Substitutions in a nanobody against an alphaproteobacterial thioredoxin domain-containing protein

The target is a thioredoxin domain-containing protein from Alphaproteobacteria: MNRRLFLSTASALLLTLSAGPIAIAAEDLVPGFNEAAAAGVPVLVHVTAPWCEVCQAQKPVVAKLVGNGDFASMKKFEVDYDSQKDVLQKLRVQSQSTMVLFKNGKEIDRSIGVSDPGEIEAFLRKAL

The starting nanobody, numbered sequentially rather than by an antibody scheme: EVQLVESGGGLVQTGDSLRLSCAASGSIPRNSDMAWFRQAPGKQRELVAYVMSTGDALHADFAKVRFTISRDTAKQTVYLQMSSLRPEDTAVYYCAVLSRWPDYWGQGTQVTVSS

The predicted pose of the binder on its target:
């Protein structure tokens, strides 16, 4: 009994189409994010605003650390709280001064409102 | 595309002053931060001073007394006023525009302080 079902085996191949586009669902959070994740480097996403006093304390500490010393391979992406609301929604971030750490493309931790240089360094070290 | 051009470096003697300038040749976002870094031979690059789009500044500990960062937002220019220069200040000084992706970096200007 061969069977018309064998001629419709082409329909069974439709199941493979559902797997192929899944890679596209990993669209960049911000330009360059997926490239950094694919390179296996630690990633910091820092949500800031110019009017945020805590962010003002965080930014120089982050600039001192990221890209230097033990953090030489870490990449930083700064997200503007006021103008990049779509990125905030994807991250589920509600507050400026939020730092989100990624390792191997996956979030490993986040913090809000931490401005002490030693605590910022300890937080970033979690992704090393 | 943004290009950053540093100027004002050179050879000076211990105790001298220099003013470094860095101008952007393209439009940078209004809320961009700017900074000076330096790199001495055989050492890692280090932050010298950071100035926010608001004008608020922070200086590294070694720079707090002798160096002052400032900016002119209308000219898209950042300055580093350096005084009481010492041989250990010898380095290539880089300016940067920091905030949002990508960051922009200048090519650097050499500062050499002789004893």
């Amino acid at each position: 009994m061969n069977r018309r079902l064998f001629l419709s085996t082409a329909s069974a191949l439709l199941l493979t189409l559902s797997a192929g586009p899944i890679a596209i669902a990993a669209e960049d959070l911000v330009p360059g994010f997926n490239e950094a994740a694919a390179a296996g480097v630690p990633v910091l996403v820092h949500v800031t605003a110019p009017w945020c006093e805590v962010c003002q304390a965080q930014k120089p500490v982050v600039a001192k650390l990221v890209g230097n010393g033990d953090f030489a391979s870490m990449k930083k992406f700064e997200v503007d709280y006021d103008s990049q609301k779509d990125v905030l929604q994807k991250l589920r971030v509600q507050s400026q001064s939020t730092m989100v750490l990624f390792k191997n493309g996956k979030e490993i931790d986040r913090s809000i409102g931490v401005s002490d240089p030693g605590e910022i360094e300890a937080f970033l070290r979690k992704a090393l | 595309e943004v290009q950053l051009v540093e100027s004002g470096g050179g050879l000076v003697q211990t105790g001298d002053s220099l003013r470094l300038s860095c101008a952007a040749s393209g439009s940078i976002p209004r809320n961009s931060d700017m900074a000076w870094f330096r790199q001495a031979p055989g050492k890692q690059r280090e932050l010298v001073a950071y100035v926010m789009s608001t004008g608020d500044a922070l200086h590294a500990d070694f720079a707090k007394v002798r160096f002052t960062i400032s900016r002119d937002t209308a000219k898209q220019t950042v300055y580093l006023q350096m005084s009481s220069l010492r041989p250990e200040d010898t380095a290539v000084y880089y300016c940067a525009v920091l905030s949002r992706w990508p960051d922009y970096w200048g090519q650097g200007t050499q500062v050499t302080v002789s004893s």

Every structure and binding outcome here is a computed prediction, not a measurement.

1. The first trial changes the binder's Arg100 to His in CDR3, where the arginine grazes the target's Glu78, Asp80, Ser83 and Gln84. Once this substitution is made, the nanobody is predicted to bind about as before. Histidine keeps light contact with all but Ser83, which suggests that the long, positively charged side chain contributes little here. The starting design remains the running best.

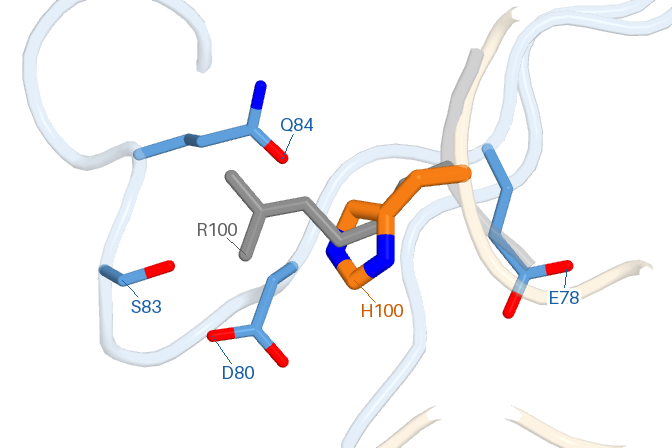
Arg100 to His, with the old side chain in gray, the new one in orange, and target Glu78, Asp80, Ser83 and Gln84 in blue. Throughout, dashed lines are the polar contacts of just the one model drawn; the text goes by what most predictions agree on, which may be fewer bonds.

2. Leu98 to Thr alters a CDR3 residue that only brushes the target's Ala63. The predicted effect is a large drop in affinity. Thr98 makes a backbone hydrogen bond to target Lys76, binder Arg45 gains a hydrogen bond to target Asn68, and binder Thr54 settles against target Pro50. These gains don't explain the loss, though leucine may help support the shape of CDR3. Leu98 stays.

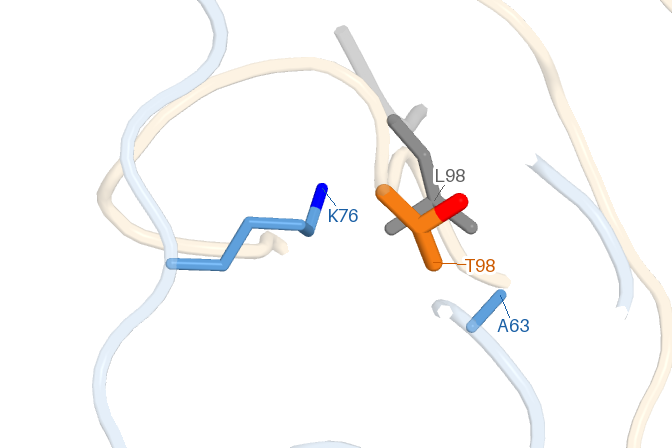
Leu98 to Thr, with target Ala63 and Lys76.

3. This trial combines Tyr50 to Trp and Met52 to Asn in CDR2 with Arg100 to Tyr. Tyr50 lies against the target's Lys59, Pro60 and Ala63, Met52 against its Gln56 and Pro60, and Arg100 loosely beside its Glu78 and Asp80. Compared with the running best, the combination is predicted to reduce affinity sharply. Trp50 keeps the tyrosine's partners, Asn52 has no stable contact, and Tyr100 rests along target Glu78, Val79 and Asp80, hydrogen bonding to the last. The binder's Phe37 and Arg45 gain contacts, while its Leu47 and Leu58 come away from target Lys64 and Pro60. The fit against the target helix may have shifted, but no single substitution can be blamed, and none is kept.

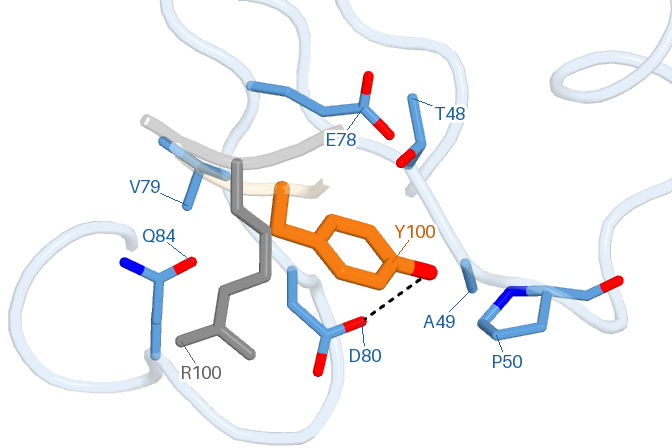
Arg100 to Tyr, with target residues including Pro50, Glu78, Val79 and Asp80.

4. Tyr50 to Val replaces the ring lying across target Lys59, Pro60 and Ala63 with a short, branched side chain. With valine installed, the nanobody is expected to be a far inferior binder, and it has no reliable modelled position on the target. Valine is hydrophobic but probably too small to cover this stretch of helix, where an aromatic ring can lie against the proline. Tyr50 is retained.

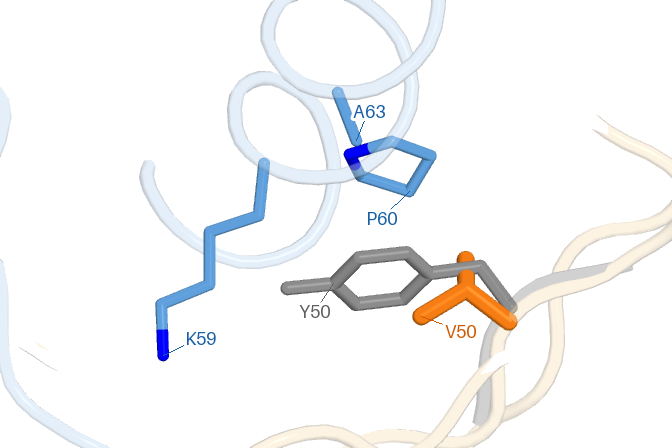
Tyr50 to Val, overlaid on the earlier design's pose, with target Lys59, Pro60 and Ala63.

5. Thr54 to Phe in CDR2 comes together with Leu98 to Val and Trp101 to Gln in CDR3. Thr54 skims the target's Pro50 and Gln56, Leu98 skims its Ala63, and Trp101 presses against its Pro31 and Phe77. Once these changes are in, the nanobody is predicted to bind much more loosely, and no convincing complex emerges. Losing the aromatic surface next to target Phe77 is a plausible cause, although this trial cannot separate it from the other changes. All three are dropped.

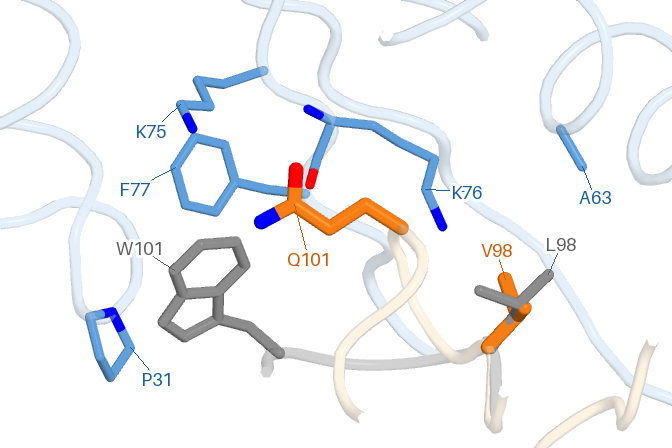
Trp101 to Gln and Leu98 to Val, overlaid on the earlier design's pose, with target Pro31, Ala63, Lys75, Lys76 and Phe77.

6. Asn31 to Asp in CDR1 comes together with Thr54 to Lys and Leu58 to Met in CDR2. Asn31 and Thr54 just reach the target's Pro50, Thr54 also grazes its Gln56, and Leu58 rests on its Pro60. The predicted effect is higher affinity. Asp31 has no lasting contact, Lys54 lies against target Pro50, and Met58 stays on target Pro60. Binder Arg45 gains a hydrogen bond to target Asn68, while binder Trp101 loses its packing with target Pro31. Long, flexible side chains may fit the prolines better, but the credit belongs to the set. This becomes the running best.

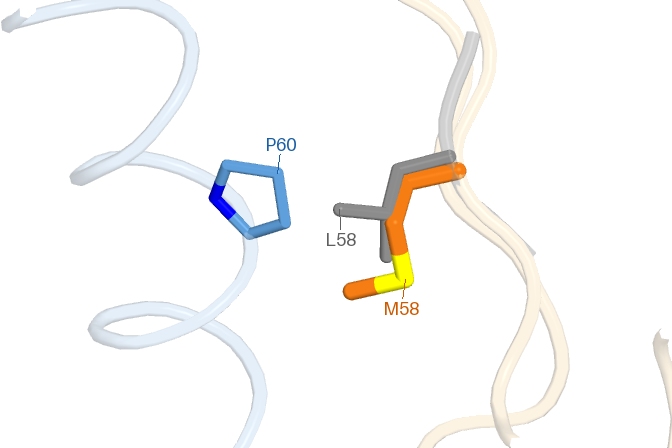
Leu58 to Met, with target Pro60.

7. Trp101 to Ile changes a residue that now sits against the target's Lys75 and Phe77. Compared with the running best, it is predicted to reduce affinity. Isoleucine still meets Phe77 but no longer packs against Lys75, and binder Asp31 ends up near the similarly charged target Asp80. An aliphatic side chain is probably a poorer partner for Phe77 than a large aromatic ring, and charge repulsion may add to the cost. The substitution is not kept.

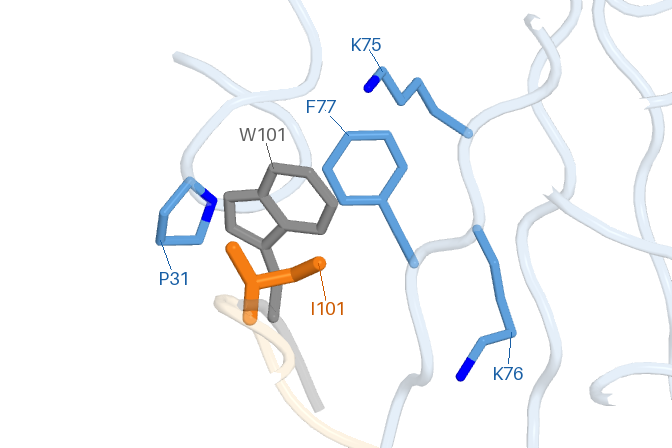
Trp101 to Ile, with target Pro31, Lys75, Lys76 and Phe77.

8. Tyr50 to Asp puts a small acid where the ring covers target Lys59, Pro60 and Ala63. With aspartate installed, the design is predicted to be a much poorer binder, and it cannot be placed on the target with confidence. Despite the nearby lysine, the position seems to need packing surface, and burying a carboxylate against proline and alanine is generally costly. The running best is unchanged.

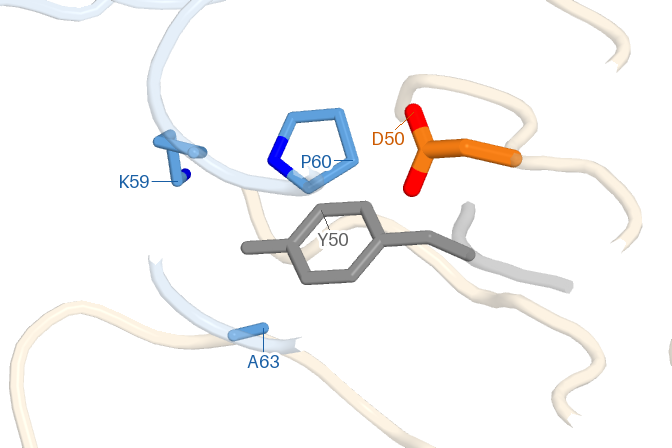
Tyr50 to Asp, with target Lys59, Pro60 and Ala63.

9. Ser99 to Thr adds a methyl group to a CDR3 residue that makes a backbone hydrogen bond to target Lys76. Once threonine is in place, the nanobody is predicted to bind more tightly. Thr99 only brushes target Lys76 and Glu78, without that hydrogen bond, and binder Lys54 loses its packing with target Pro50, so the contacts don't account for the gain. One possibility is that the branched side chain steadies the loop. Thr99 joins the running best.

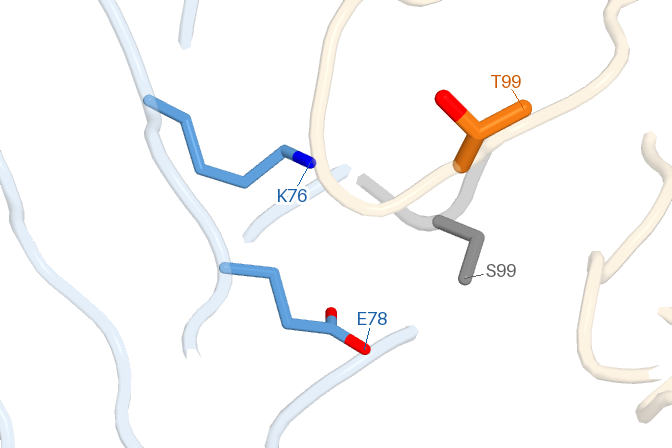
Ser99 to Thr, with target Lys76 and Glu78.

10. Met52 to Ser shortens a CDR2 side chain that leans on target Gln56 and Pro60. The change leaves predicted affinity about where it was. Serine makes only glancing contact with Gln56, while binder Lys54 returns to target Pro50. Either the methionine's packing is worth little or the regained contact offsets its loss. The running best keeps Met52.

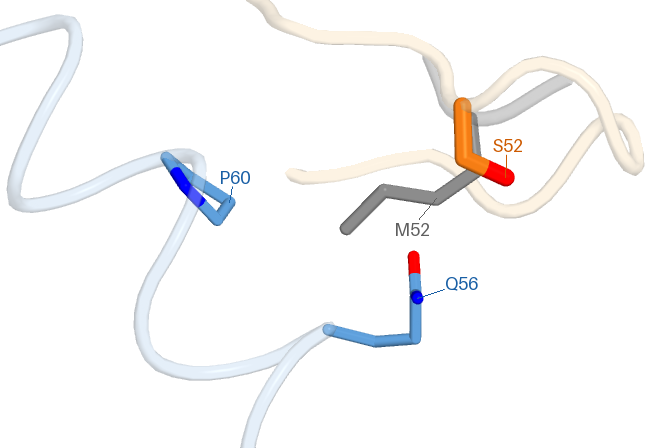
Met52 to Ser, with target Gln56 and Pro60.

11. Tyr50 to Gln swaps the ring on target Lys59, Pro60 and Ala63 for a neutral, polar side chain. Relative to the running best, it is predicted to reduce affinity greatly, and no dependable binding arrangement is found. Valine, aspartate and glutamine differ in chemistry yet fare alike, which points to the missing tyrosine ring as the common cause. Tyr50 stays.

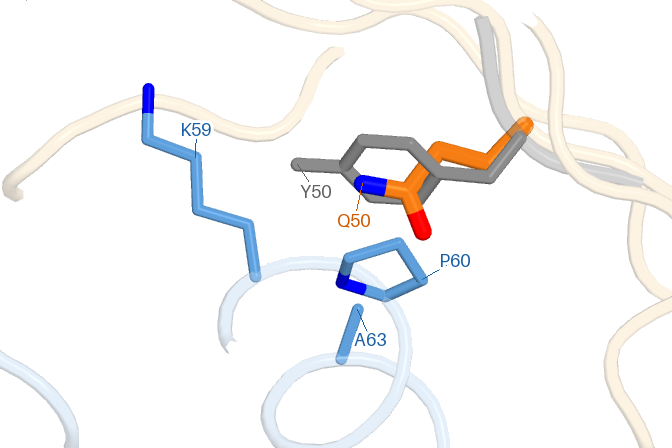
Tyr50 to Gln, overlaid on the earlier design's pose, with target Lys59, Pro60 and Ala63.

12. Trp101 to Tyr puts a smaller aromatic group where the indole meets target Lys75 and Phe77. With tyrosine installed, the nanobody is expected to be a superior binder. Tyr101 packs against Phe77 alone, and binder Lys54 regains its contact with target Pro50. Isoleucine also reaches Phe77 yet loses ground, so tyrosine's advantage may be that it preserves aromatic packing while fitting more easily than tryptophan. Tyr101 is carried forward.

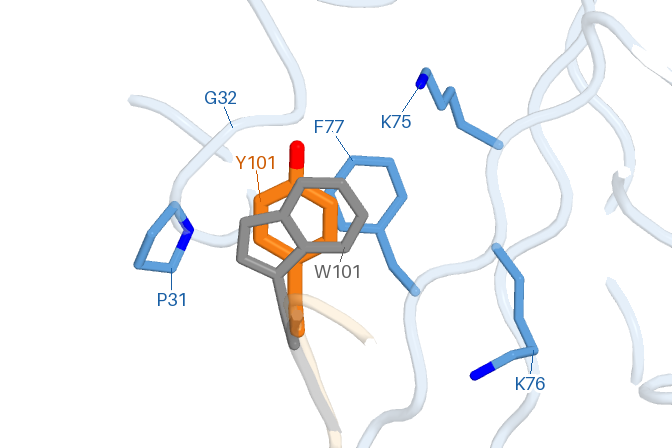
Trp101 to Tyr, with target Pro31, Gly32, Lys75, Lys76 and Phe77.

13. Tyr101 to His changes the ring that rests on target Phe77. Once this substitution is made, the nanobody is predicted to bind far more loosely, with no well-defined placement on the target. Histidine is aromatic, but it is smaller and more polar, and probably offers too little hydrophobic surface. The running best keeps Tyr101.

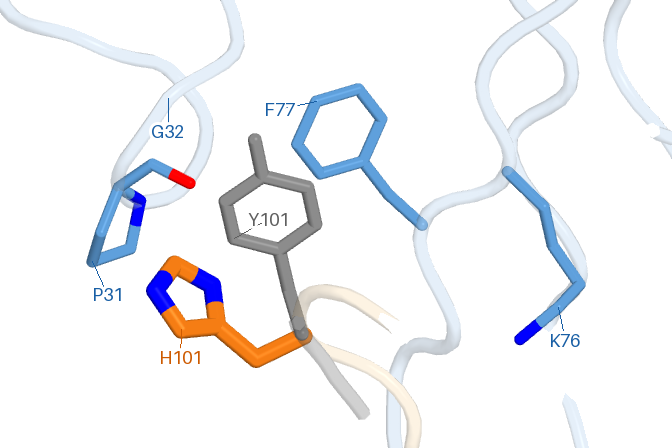
Tyr101 to His, overlaid on the earlier design's pose, with target Pro31, Gly32, Lys76 and Phe77.

14. Asp33 to Trp replaces the CDR1 residue that forms a salt bridge with target Lys59. The computed effect is a steep fall in affinity, and the modelled complex becomes unreliable. Tryptophan removes the charge pair and adds considerable bulk, and either could be responsible. Asp33 is retained.

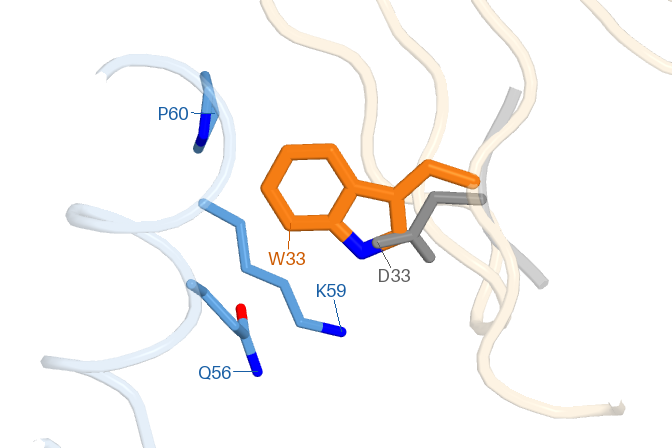
Asp33 to Trp, overlaid on the earlier design's pose, with target Gln56, Lys59 and Pro60.

15. Asp103 to Asn neutralizes the CDR3 residue that forms a salt bridge with target Lys76. Compared with the running best, it is predicted to reduce affinity by a wide margin, leaving the binding geometry uncertain. Asparagine is nearly the same size and shape as aspartate, so the lost negative charge is the likeliest reason. Asp103 stays.

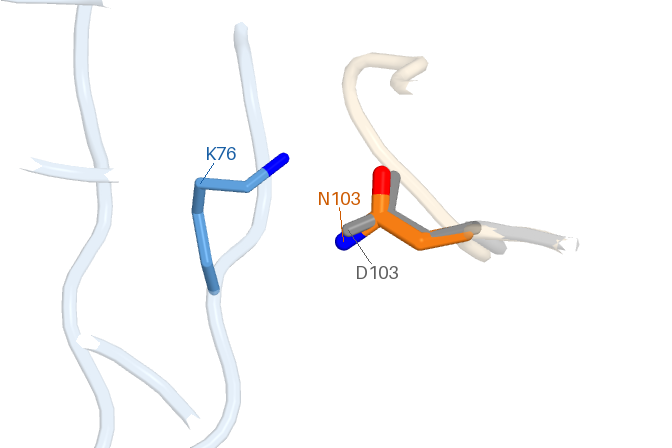
Asp103 to Asn, overlaid on the earlier design's pose, with target Lys76.

The best design overall comes from trial 12 and carries Asn31 to Asp, Thr54 to Lys, Leu58 to Met, Ser99 to Thr and Trp101 to Tyr. It is predicted to bind far better than the starting nanobody, with a confidently modelled interface.

Its sequence is: EVQLVESGGGLVQTGDSLRLSCAASGSIPRDSDMAWFRQAPGKQRELVAYVMSKGDAMHADFAKVRFTISRDTAKQTVYLQMSSLRPEDTAVYYCAVLTRYPDYWGQGTQVTVSS

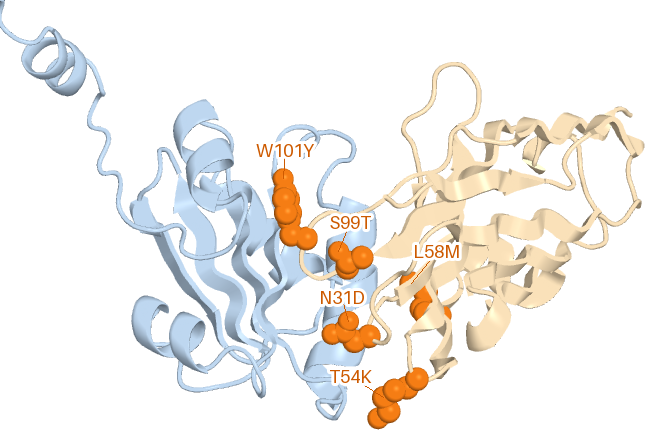
The whole final complex, with the target in pale blue, the binder in pale orange, and the side chains that differ from the start as orange spheres.

Against this target, the predictions favor a binder that pairs aromatic packing with a salt bridge on each of two surfaces. On the target helix, the binder's Tyr50 covers Lys59, Pro60 and Ala63, while its Asp33 pairs with Lys59. On the target strand, the binder's Tyr101 meets Phe77, while its Asp103 pairs with Lys76. The case for charge is clearest at binder position 103, where the substitution changes little else.

Around these, the binder's Met52 and Met58 lie against target Pro60, and its Lys54 against target Pro50, although Lys54 and Met58 are supported only as a set with Asp31. The framework takes part too, with Phe37 on target Ala63, Leu47 on target Pro60 and Lys64, and Arg45 hydrogen bonded to target Asn68. Binder Arg100 pairs backbone to backbone with target Glu78, lies against target Asp80 and hydrogen bonds to target Ser83. Binder positions 52 and 100 look more forgiving, since serine and histidine, respectively, are about neutral in earlier designs.

The predictions also favor leucine at binder position 98 and threonine at 99, for reasons the contacts don't reveal, and an extra hydrogen bond alone is a poor guide at either. They argue against small or non-aromatic residues at 50, isoleucine or histidine at 101, and giving up the aspartate at 33 or 103.